The target is FliT, a flagellar biosynthesis protein from Variovorax, and the binder is a nanobody. The site is a largely helical surface where alanines and leucines lie among polar and charged side chains.

Target sequence: MSEVVQCYDQLASNLSLMAALARAKEWDRLPELEVQCVSVLERLSVVSPQETLAPAQVAQARRLLERIRADQRAVCELVKPQLAHLVATMAGLQKRSELDRAYGAPR

Starting nanobody: QVQLVETGGGLVQAGGSLRLSCAASGNIEDIHVVGWFRQAPGKQRELVAAISDDGGTLYADSVKGRFTISRDNTKGSVYLQMNSLKPEDTAVYYCAAFSGSPSGPQYDYWGRGTQVTVSS

Predicted complex (target, then binder):
Amino acid sequence: MSEVVQCYDQLASNLSLMAALARAKEWDRLPELEVQCVSVLERLSVVSPQETLAPAQVAQARRLLERIRADQRAVCELVKPQLAHLVATMAGLQKRSELDRAYGAPR
Amino acid sequence: QVQLVETGGGLVQAGGSLRLSCAASGNIEDIHVVGWFRQAPGKQRELVAAISDDGGTLYADSVKGRFTISRDNTKGSVYLQMNSLKPEDTAVYYCAAFSGSPSGPQYDYWGRGTQVTVSS
Repeated sequence: MSEVVQCYDQLASNLSLMAALARAKEWDRLPELEVQCVSVLERLSVVSPQETLAPAQVAQARRLLERIRADQRAVCELVKPQLAHLVATMAGLQKRSELDRAYGAPR
Repeated sequence: QVQLVETGGGLVQAGGSLRLSCAASGNIEDIHVVGWFRQAPGKQRELVAAISDDGGTLYADSVKGRFTISRDNTKGSVYLQMNSLKPEDTAVYYCAAFSGSPSGPQYDYWGRGTQVTVSS
């Protein structure tokens, strides 16, 4: 599995956990997952320029990004008035458009 | 609709082990996270462990190193292996499943719970 796709898988997993915990009102556990998301984004920024994805891997990454965006939105709506730090982490995920341009996503 | 059934609870001596199982049935295609929660008398329900469909896990600090969550993708079951049990682990343990799709509604499903009692 591509290291870039692994990073997207890790982000999707962490965001799904964050969304589930927010729905279960486990607010105290969210900062821990936020730290993990930041770590994955840092690793992605290092490996992304060094890897070229095949068309199937691009499609997989796009499906994962759709899931990530949905969970990011759900978490933000649930915690936005209470956790400014979580909103800042979600804003970092919006930089995916720069990532798509770097990976030669179809234009 | 998803149904969750917990099994494996019971009475055990401190230091012992139990394995809880959560069987999910129904429309499980959109279940991305399954978690174990527990509630002791007079306390709030708390997260014990959770696992995502991509294999990511999270544990409460009080159970790290003693409890292990796992998933059998073939059977659609989620397990909680509980080792080195302590009297403070005594609680009703609930399985919870969290579904959702990128453009659809999100649903939370909870089992009825299984009692775990750890004697000193």

Residues are numbered sequentially along each chain, not by an antibody scheme. All structures and binding outcomes here are computed predictions; none has been measured. Each mutant is built from and compared with the reference, the best design up to that point.

## Mutant 1: position 107

In simulations of the complex, the mutant changing tyrosine 107 to glutamate is predicted to bind about as favorably as the reference. This CDR3 residue hydrogen bonds to target Arg23 through its backbone, which probably explains why a very different side chain serves equally well. Binder Asp54 loses its salt bridge to target Arg67, and the mutation is not kept.

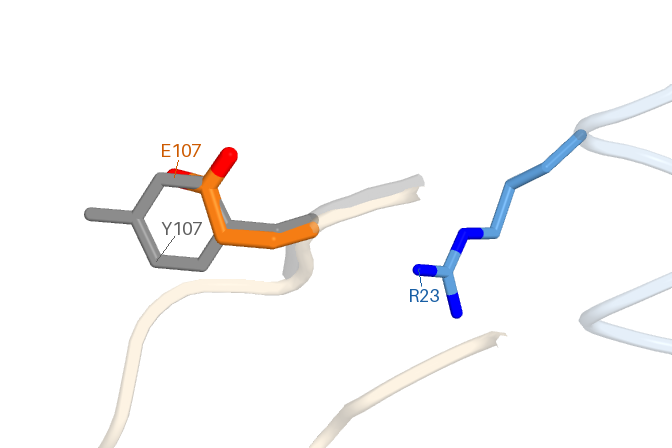
Tyrosine 107 to glutamate beside target Arg23, with the old side chain gray, the new one orange and target residues blue. In every panel, a dashed line is a polar contact in that particular model; a bond that most other predictions lack is treated as absent in the text.

## Mutant 2: positions 32 and 52

Histidine 32 to arginine with serine 52 to threonine gives a predicted gain in affinity. In CDR1, His32 rested against target Arg67; the longer arginine hydrogen bonds to target Ser16 and forms a salt bridge with target Asp71, despite the like charge of Arg67 nearby. In CDR2, threonine preserves the hydrogen bond to target Ser13 and, with its extra methyl group, also reaches target Leu17. Either mutation could be responsible, and both enter the reference.

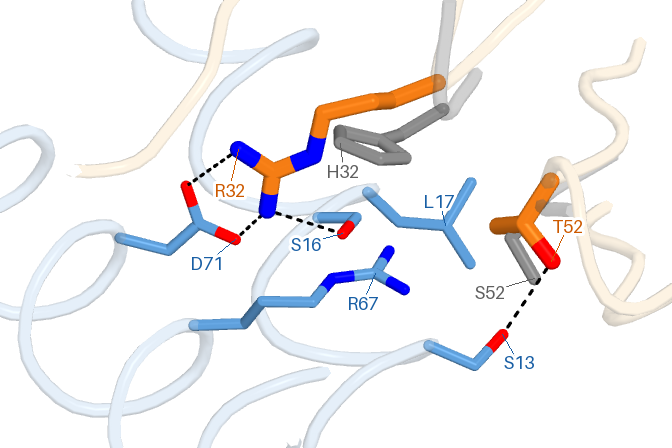
Histidine 32 to arginine and serine 52 to threonine, with target Ser13, Ser16, Leu17, Arg67 and Asp71.

## Mutant 3: positions 106 and 108

Carrying glutamine 106 to tyrosine and aspartate 108 to glycine, the binder is predicted to bind far worse than the reference. Both original CDR3 residues lay against target Arg23, the aspartate forming a salt bridge. Glycine cannot do this and may loosen the loop, but no reliable arrangement of the complex emerges to show the cause. The pair is discarded.

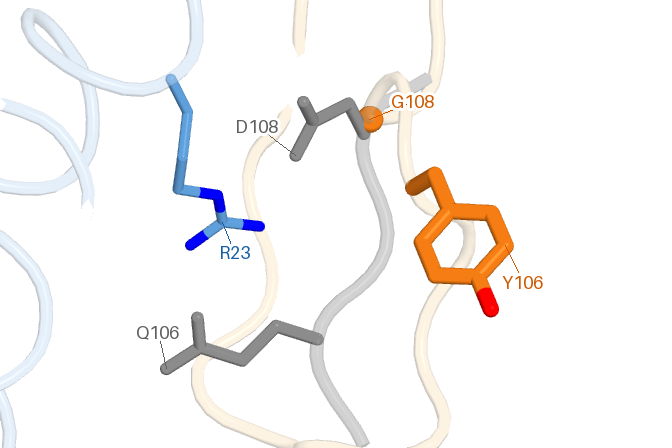
Glutamine 106 to tyrosine and aspartate 108 to glycine near target Arg23, with the mutant laid onto the reference pose.

## Mutant 4: positions 56 and 98

The mutant combining glycine 56 to leucine and phenylalanine 98 to leucine loses much of its predicted affinity. In CDR2, Leu56 adds contact with target Ser13 and Asn14. In CDR3, however, the phenylalanine ring covered target Ala20, Arg23 and Ala24, whereas Leu98 meets only Ala19 and Ala20. Backbone hydrogen bonds to Arg23 also disappear, suggesting that the ring helps position the loop. Neither mutation is kept.

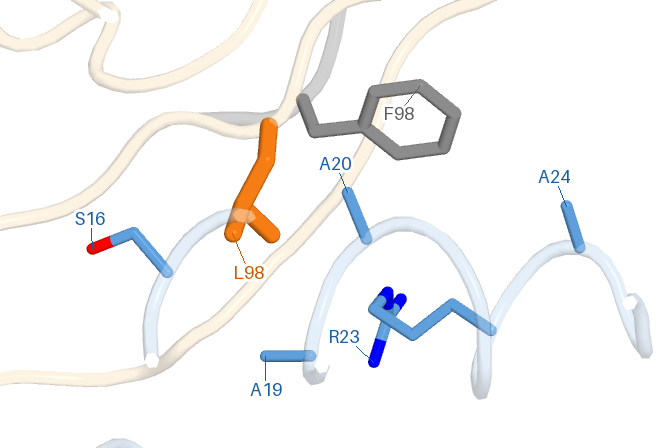
Phenylalanine 98 to leucine, with target Ala19, Ala20, Arg23 and Ala24.

## Mutant 5: positions 98 and 108

When phenylalanine 98 to tryptophan and aspartate 108 to serine are modeled, the complex is destabilized. The nanobody docks differently: Trp98 hydrogen bonds to target Asn14 and lies against Leu17 and Leu33, while Ser108 only grazes target Gln10 and Gln36. Both positions have left target Arg23, perhaps because the larger ring fits the old site poorly. The reference stands.

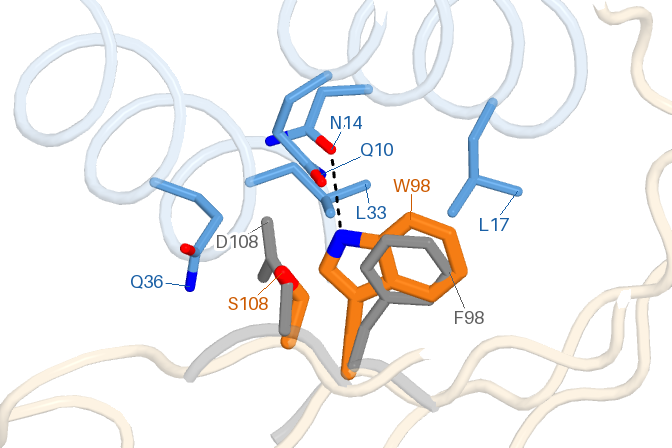
Phenylalanine 98 to tryptophan and aspartate 108 to serine, with target Asn14, Leu17, Leu33 and Gln36 and the old binder laid onto the new pose.

## Mutant 6: positions 53 and 102

In simulations, the mutant with aspartate 53 to tryptophan and proline 102 to glutamine is expected to bind about as favorably as the reference. Position 53 in CDR2 trades a salt bridge with target Arg67 for packing across Ala12, Ser13, Ser16 and Arg67. Position 102 in CDR3 moves from target Ala70 to Arg67, and binder Arg32 loses its hydrogen bond. Gains and losses seem to cancel, and the pair is set aside.

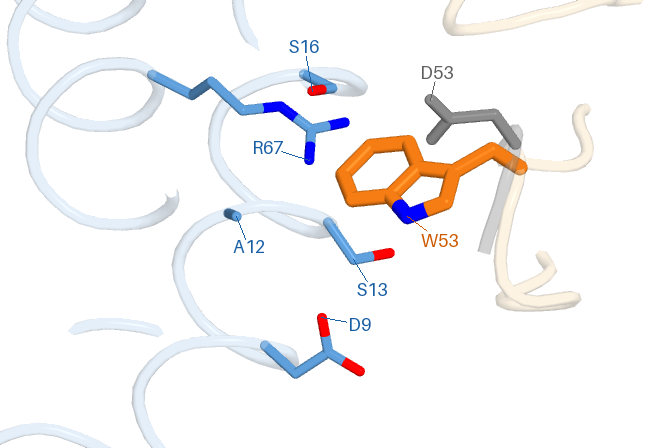
Aspartate 53 to tryptophan, with target Ala12, Ser13, Ser16 and Arg67.

## Mutant 7: positions 52 and 53

Threonine 52 to glycine with aspartate 53 to glutamate gives a large loss in computed affinity. Glutamate maintains the salt bridge to target Arg67, but glycine gives up the hydrogen bond to target Ser13 and most contact with Ser13 and Leu17. The missing threonine side chain is the likelier cause, though it is not tested alone. Both mutations are dropped.

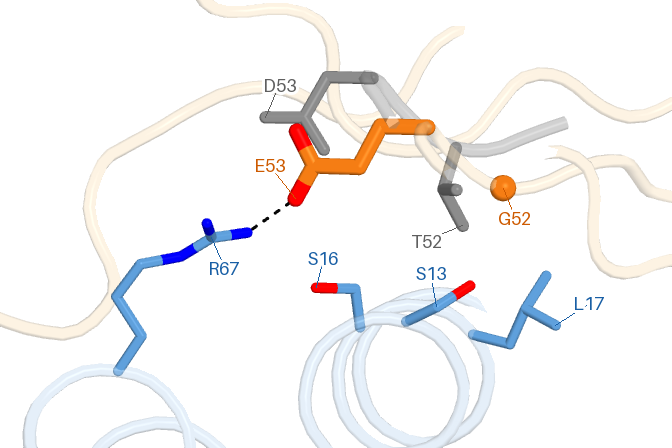
Threonine 52 to glycine and aspartate 53 to glutamate, with target Ser13, Leu17 and Arg67.

## Mutant 8: positions 52 and 58

Carrying threonine 52 to serine and leucine 58 to arginine, the binder is expected to bind far worse. Serine still hydrogen bonds to target Ser13. Leu58, in CDR2, nestled against target Leu17, Arg29 and Leu33; arginine retains only Leu33 of these and forms a salt bridge with target Glu32. The new charge pair may be poor compensation for hydrophobic packing. The reference is unchanged.

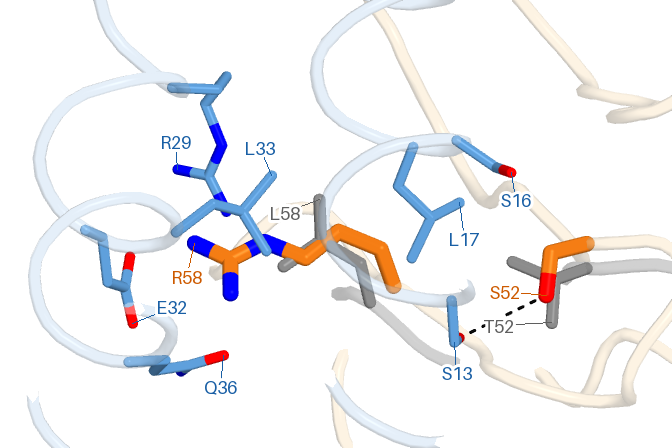
Threonine 52 to serine and leucine 58 to arginine, with target Ser13, Leu17, Arg29, Glu32 and Leu33.

## Mutant 9: position 58

The leucine 58 to tyrosine mutant loses predicted affinity. Tyrosine still touches target Leu17 and Leu33 and adds a hydrogen bond to Glu32, but it leaves Arg29. Binder Tyr59 loses its backbone hydrogen bond to that arginine, and binder Thr52 parts from Leu17. The bulkier ring appears to unseat its neighbors, so leucine stays.

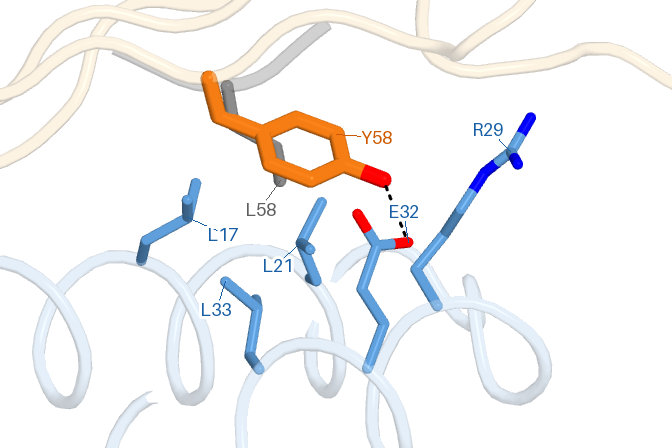
Leucine 58 to tyrosine, with target Leu17, Arg29, Glu32 and Leu33.

## Mutant 10: position 32

When arginine 32 to lysine is modeled, the complex is strongly destabilized. Lysine remains close to the positive charge of target Arg67 but makes neither the hydrogen bond to Ser16 nor the salt bridge to Asp71. Charge alone is evidently insufficient; the longer reach and flat guanidinium group of arginine may suit this spot better. Arginine is retained.

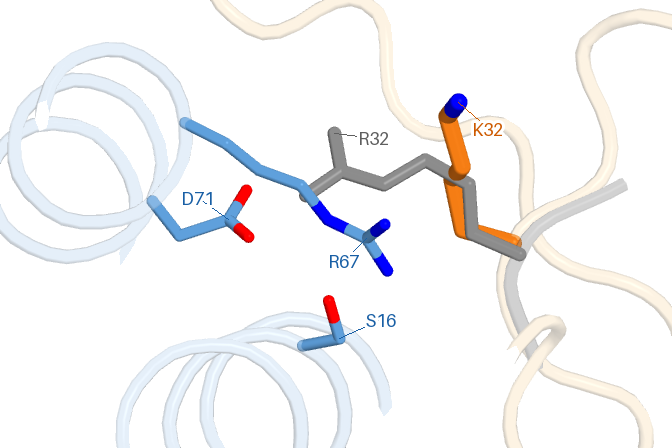
Arginine 32 to lysine, with target Ser16, Arg67 and Asp71.

## Mutant 11: positions 58 and 98

In simulations, the mutant with leucine 58 to threonine and phenylalanine 98 to isoleucine is predicted to bind far less favorably. It finds no dependable docking position, so its contacts cannot be read. Both replacements are smaller and branch close to the backbone, which plausibly thins the packing around target Leu17 and Ala20 at once. Neither is adopted.

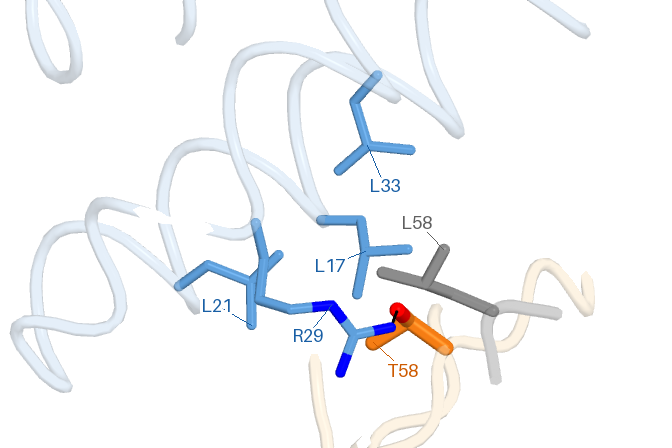
Leucine 58 to threonine, with target Leu17, Leu21, Arg29 and Leu33.

## Mutant 12: position 106

Glutamine 106 to tryptophan gives a predicted gain in affinity. Glutamine leaned on target Arg23, whereas the indole ring lies across target Ser16, Ala19 and Ala20. Such small side chains leave a shallow helix surface that a broad ring can cover. This packing apparently outweighs the loss of backbone hydrogen bonds from binder Ser99 and Tyr107 to Arg23. Trp106 joins the reference.

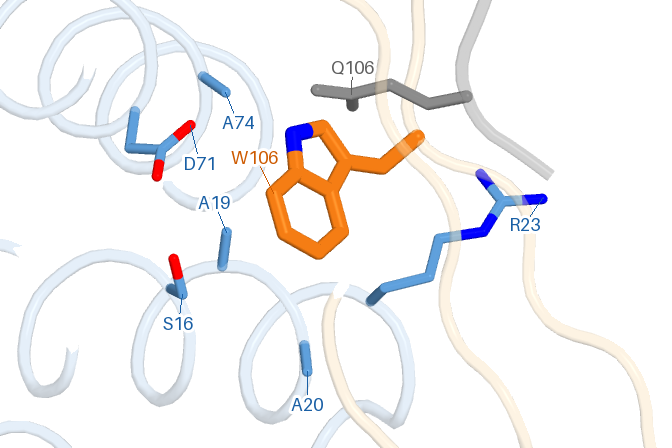
Glutamine 106 to tryptophan, with target Ser16, Ala19, Ala20 and Arg23.

## Mutant 13: positions 32 and 108

Carrying arginine 32 to asparagine and aspartate 108 to isoleucine, the binder is predicted to bind far worse. The mutations remove the charges that paired with target Asp71 and Arg23, respectively. The modeled complex is too uncertain to show what happens instead, or which change matters more. Both are rejected.

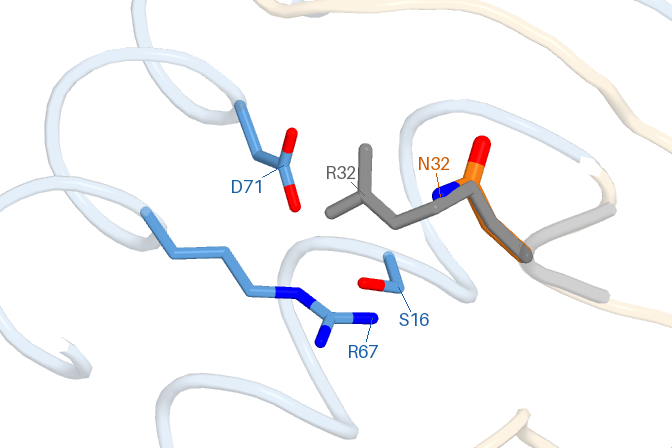
Arginine 32 to asparagine near target Ser16, Arg67 and Asp71, with the mutant laid onto the reference pose.

## Mutant 14: positions 52 and 106

The mutant combining threonine 52 to isoleucine and tryptophan 106 to phenylalanine loses a great deal of predicted affinity. Isoleucine still touches target Ser13 and Leu17 but lacks the hydroxyl for a hydrogen bond. Phenylalanine keeps target Ala19 and Ala20, leaves Ser16 and reaches Arg23 and Ala74. Binder Tyr59 also loses its bond to target Arg29. Either mutation may be at fault, and neither is kept.

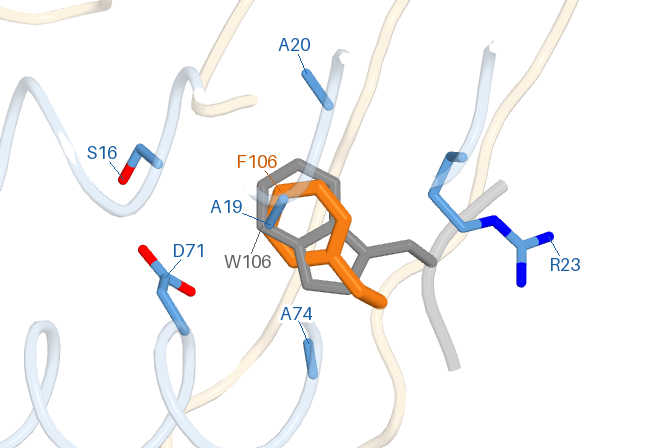
Tryptophan 106 to phenylalanine, with target Ser16, Ala19, Ala20, Arg23 and Ala74.

## Mutant 15: positions 50 and 57

When alanine 50 to tyrosine and threonine 57 to lysine are modeled, the complex is severely destabilized. Both original CDR2 residues only brush target Leu17, but light contact need not mean spare room. Crowding by the larger side chains is one possibility, although no trustworthy structure is available to confirm it. The reference stands.

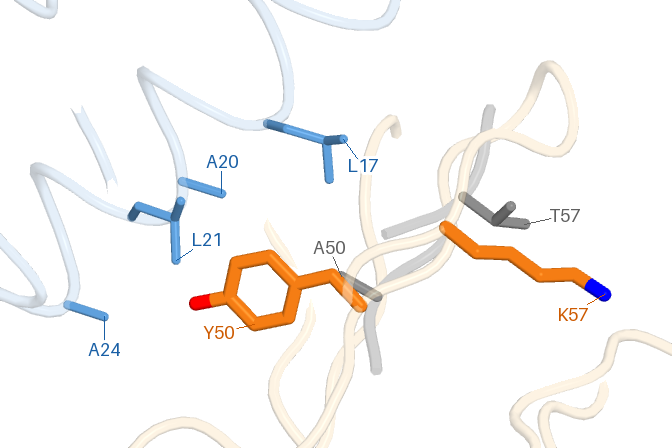
Alanine 50 to tyrosine and threonine 57 to lysine, with target Leu17, Ala20, Leu21 and Ala24.

## Mutant 16: positions 54 and 100

In simulations, the mutant with aspartate 54 to leucine and glycine 100 to threonine is predicted to bind more favorably than the reference. Asp54, in CDR2, hydrogen bonded to target Ser13 but sat near the like charge of target Asp9. Leucine removes that repulsion and fits against Asp9, Ala12, Ser13 and Arg67, while the backbone of binder Gly56 now bonds to Ser13.

Position 100 in CDR3 makes no lasting target contact before or after, so leucine is the likelier contributor, though threonine could shape the loop. Binder Arg32 loses its bonds to target Ser16 and Asp71, which suggests they are dispensable here. Both mutations are carried forward.

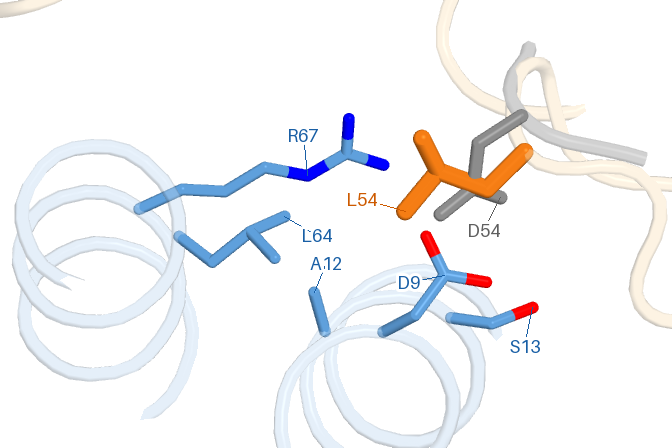
Aspartate 54 to leucine, with target Asp9, Ala12, Ser13 and Arg67.

## Mutant 17: positions 32 and 59

Arginine 32 to aspartate with tyrosine 59 to methionine gives a loss in computed affinity. Aspartate touches target Arg67 but exchanges one like-charge neighbor for another, target Asp71. In CDR2, methionine preserves the backbone hydrogen bond to target Arg29. Binder Trp106 shifts from target Ser16, Ala19 and Ala20 to Ala74, which may account for the decline. The pair is discarded.

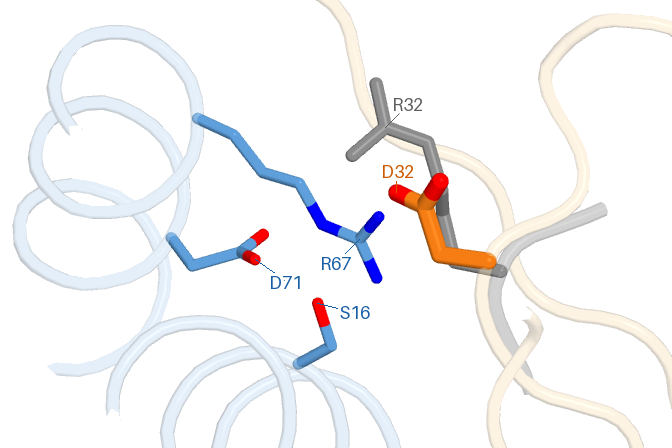
Arginine 32 to aspartate, with target Ser16, Arg67 and Asp71.

## Mutant 18: positions 102 and 108

Carrying proline 102 to aspartate and aspartate 108 to valine, the binder is expected to bind much like the reference. Position 102 gives up only a glancing contact with target Ala70. Valine loses the salt bridge to target Arg23 but still rests against that side chain, which may be enough. Neither mutation is taken up.

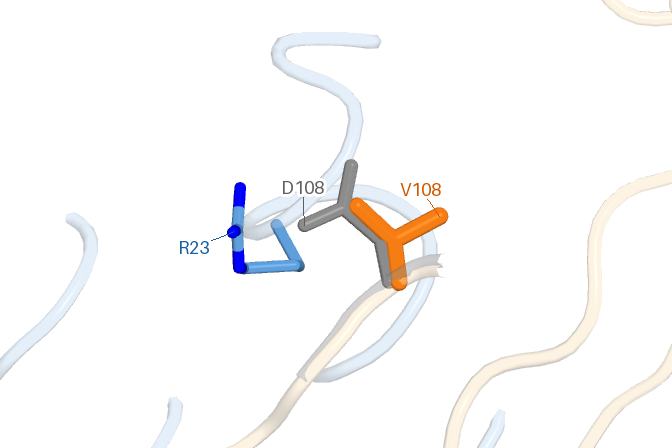
Aspartate 108 to valine, with target Arg23.

## Mutant 19: position 108

The aspartate 108 to asparagine mutant roughly keeps its predicted affinity. Asparagine removes the charge while preserving the shape, and it stays against target Arg23 without a salt bridge. That bridge therefore seems to add little in this design, and the earlier losses involving position 108 may owe more to the accompanying mutations. Aspartate remains.

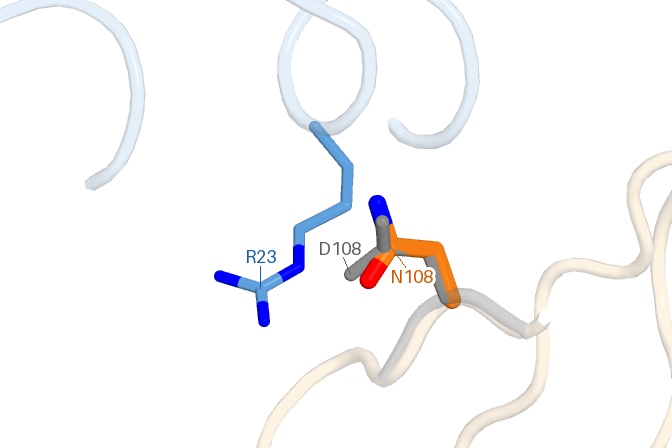
Aspartate 108 to asparagine, with target Arg23.

## What the target favors

The best design is mutant 16, which carries Arg32, Thr52, Leu54, Thr100 and Trp106. It is predicted to bind far better than the starting nanobody, with a confidently modeled interface.

Final sequence: QVQLVETGGGLVQAGGSLRLSCAASGNIEDIRVVGWFRQAPGKQRELVAAITDLGGTLYADSVKGRFTISRDNTKGSVYLQMNSLKPEDTAVYYCAAFSTSPSGPWYDYWGRGTQVTVSS

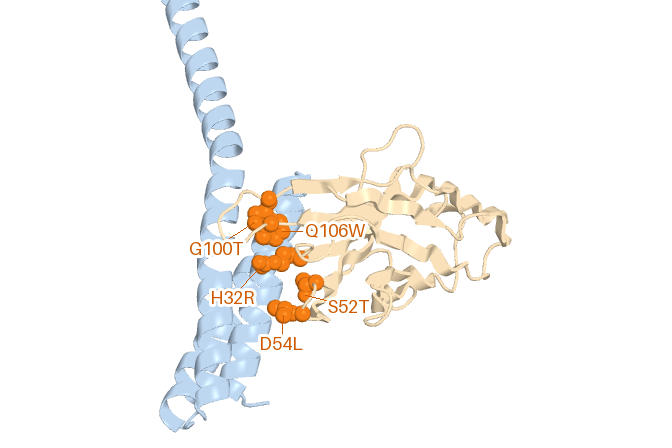
The whole final complex, with the target pale blue, the binder pale orange and side chains that differ from the start as orange spheres.

The predictions favor close, largely hydrophobic coverage of the target from Ala12 to Ala24. Binder Phe98 and Trp106 supply aromatic rings around target Ala20, Leu58 fits between target Leu17, Arg29 and Leu33, and Leu54 replaces an acid beside target Asp9. Binder Val33 and framework residues Phe37 and Leu47 complete this surface, though they are untested.

Among polar residues, the predictions favor a small hydroxyl-bearing side chain at position 52, bonded to target Ser13, and arginine at position 32, although its final contacts do not explain that preference. Positions 53, 102, 107 and 108 tolerate at least some substitutions.

The changes to avoid are lysine at position 32 and tyrosine at position 58. On the weaker evidence of paired mutations, the predictions also disfavor replacing Phe98, removing the hydroxyl at 52, charging or shrinking position 58, and enlarging positions 50 and 57 together.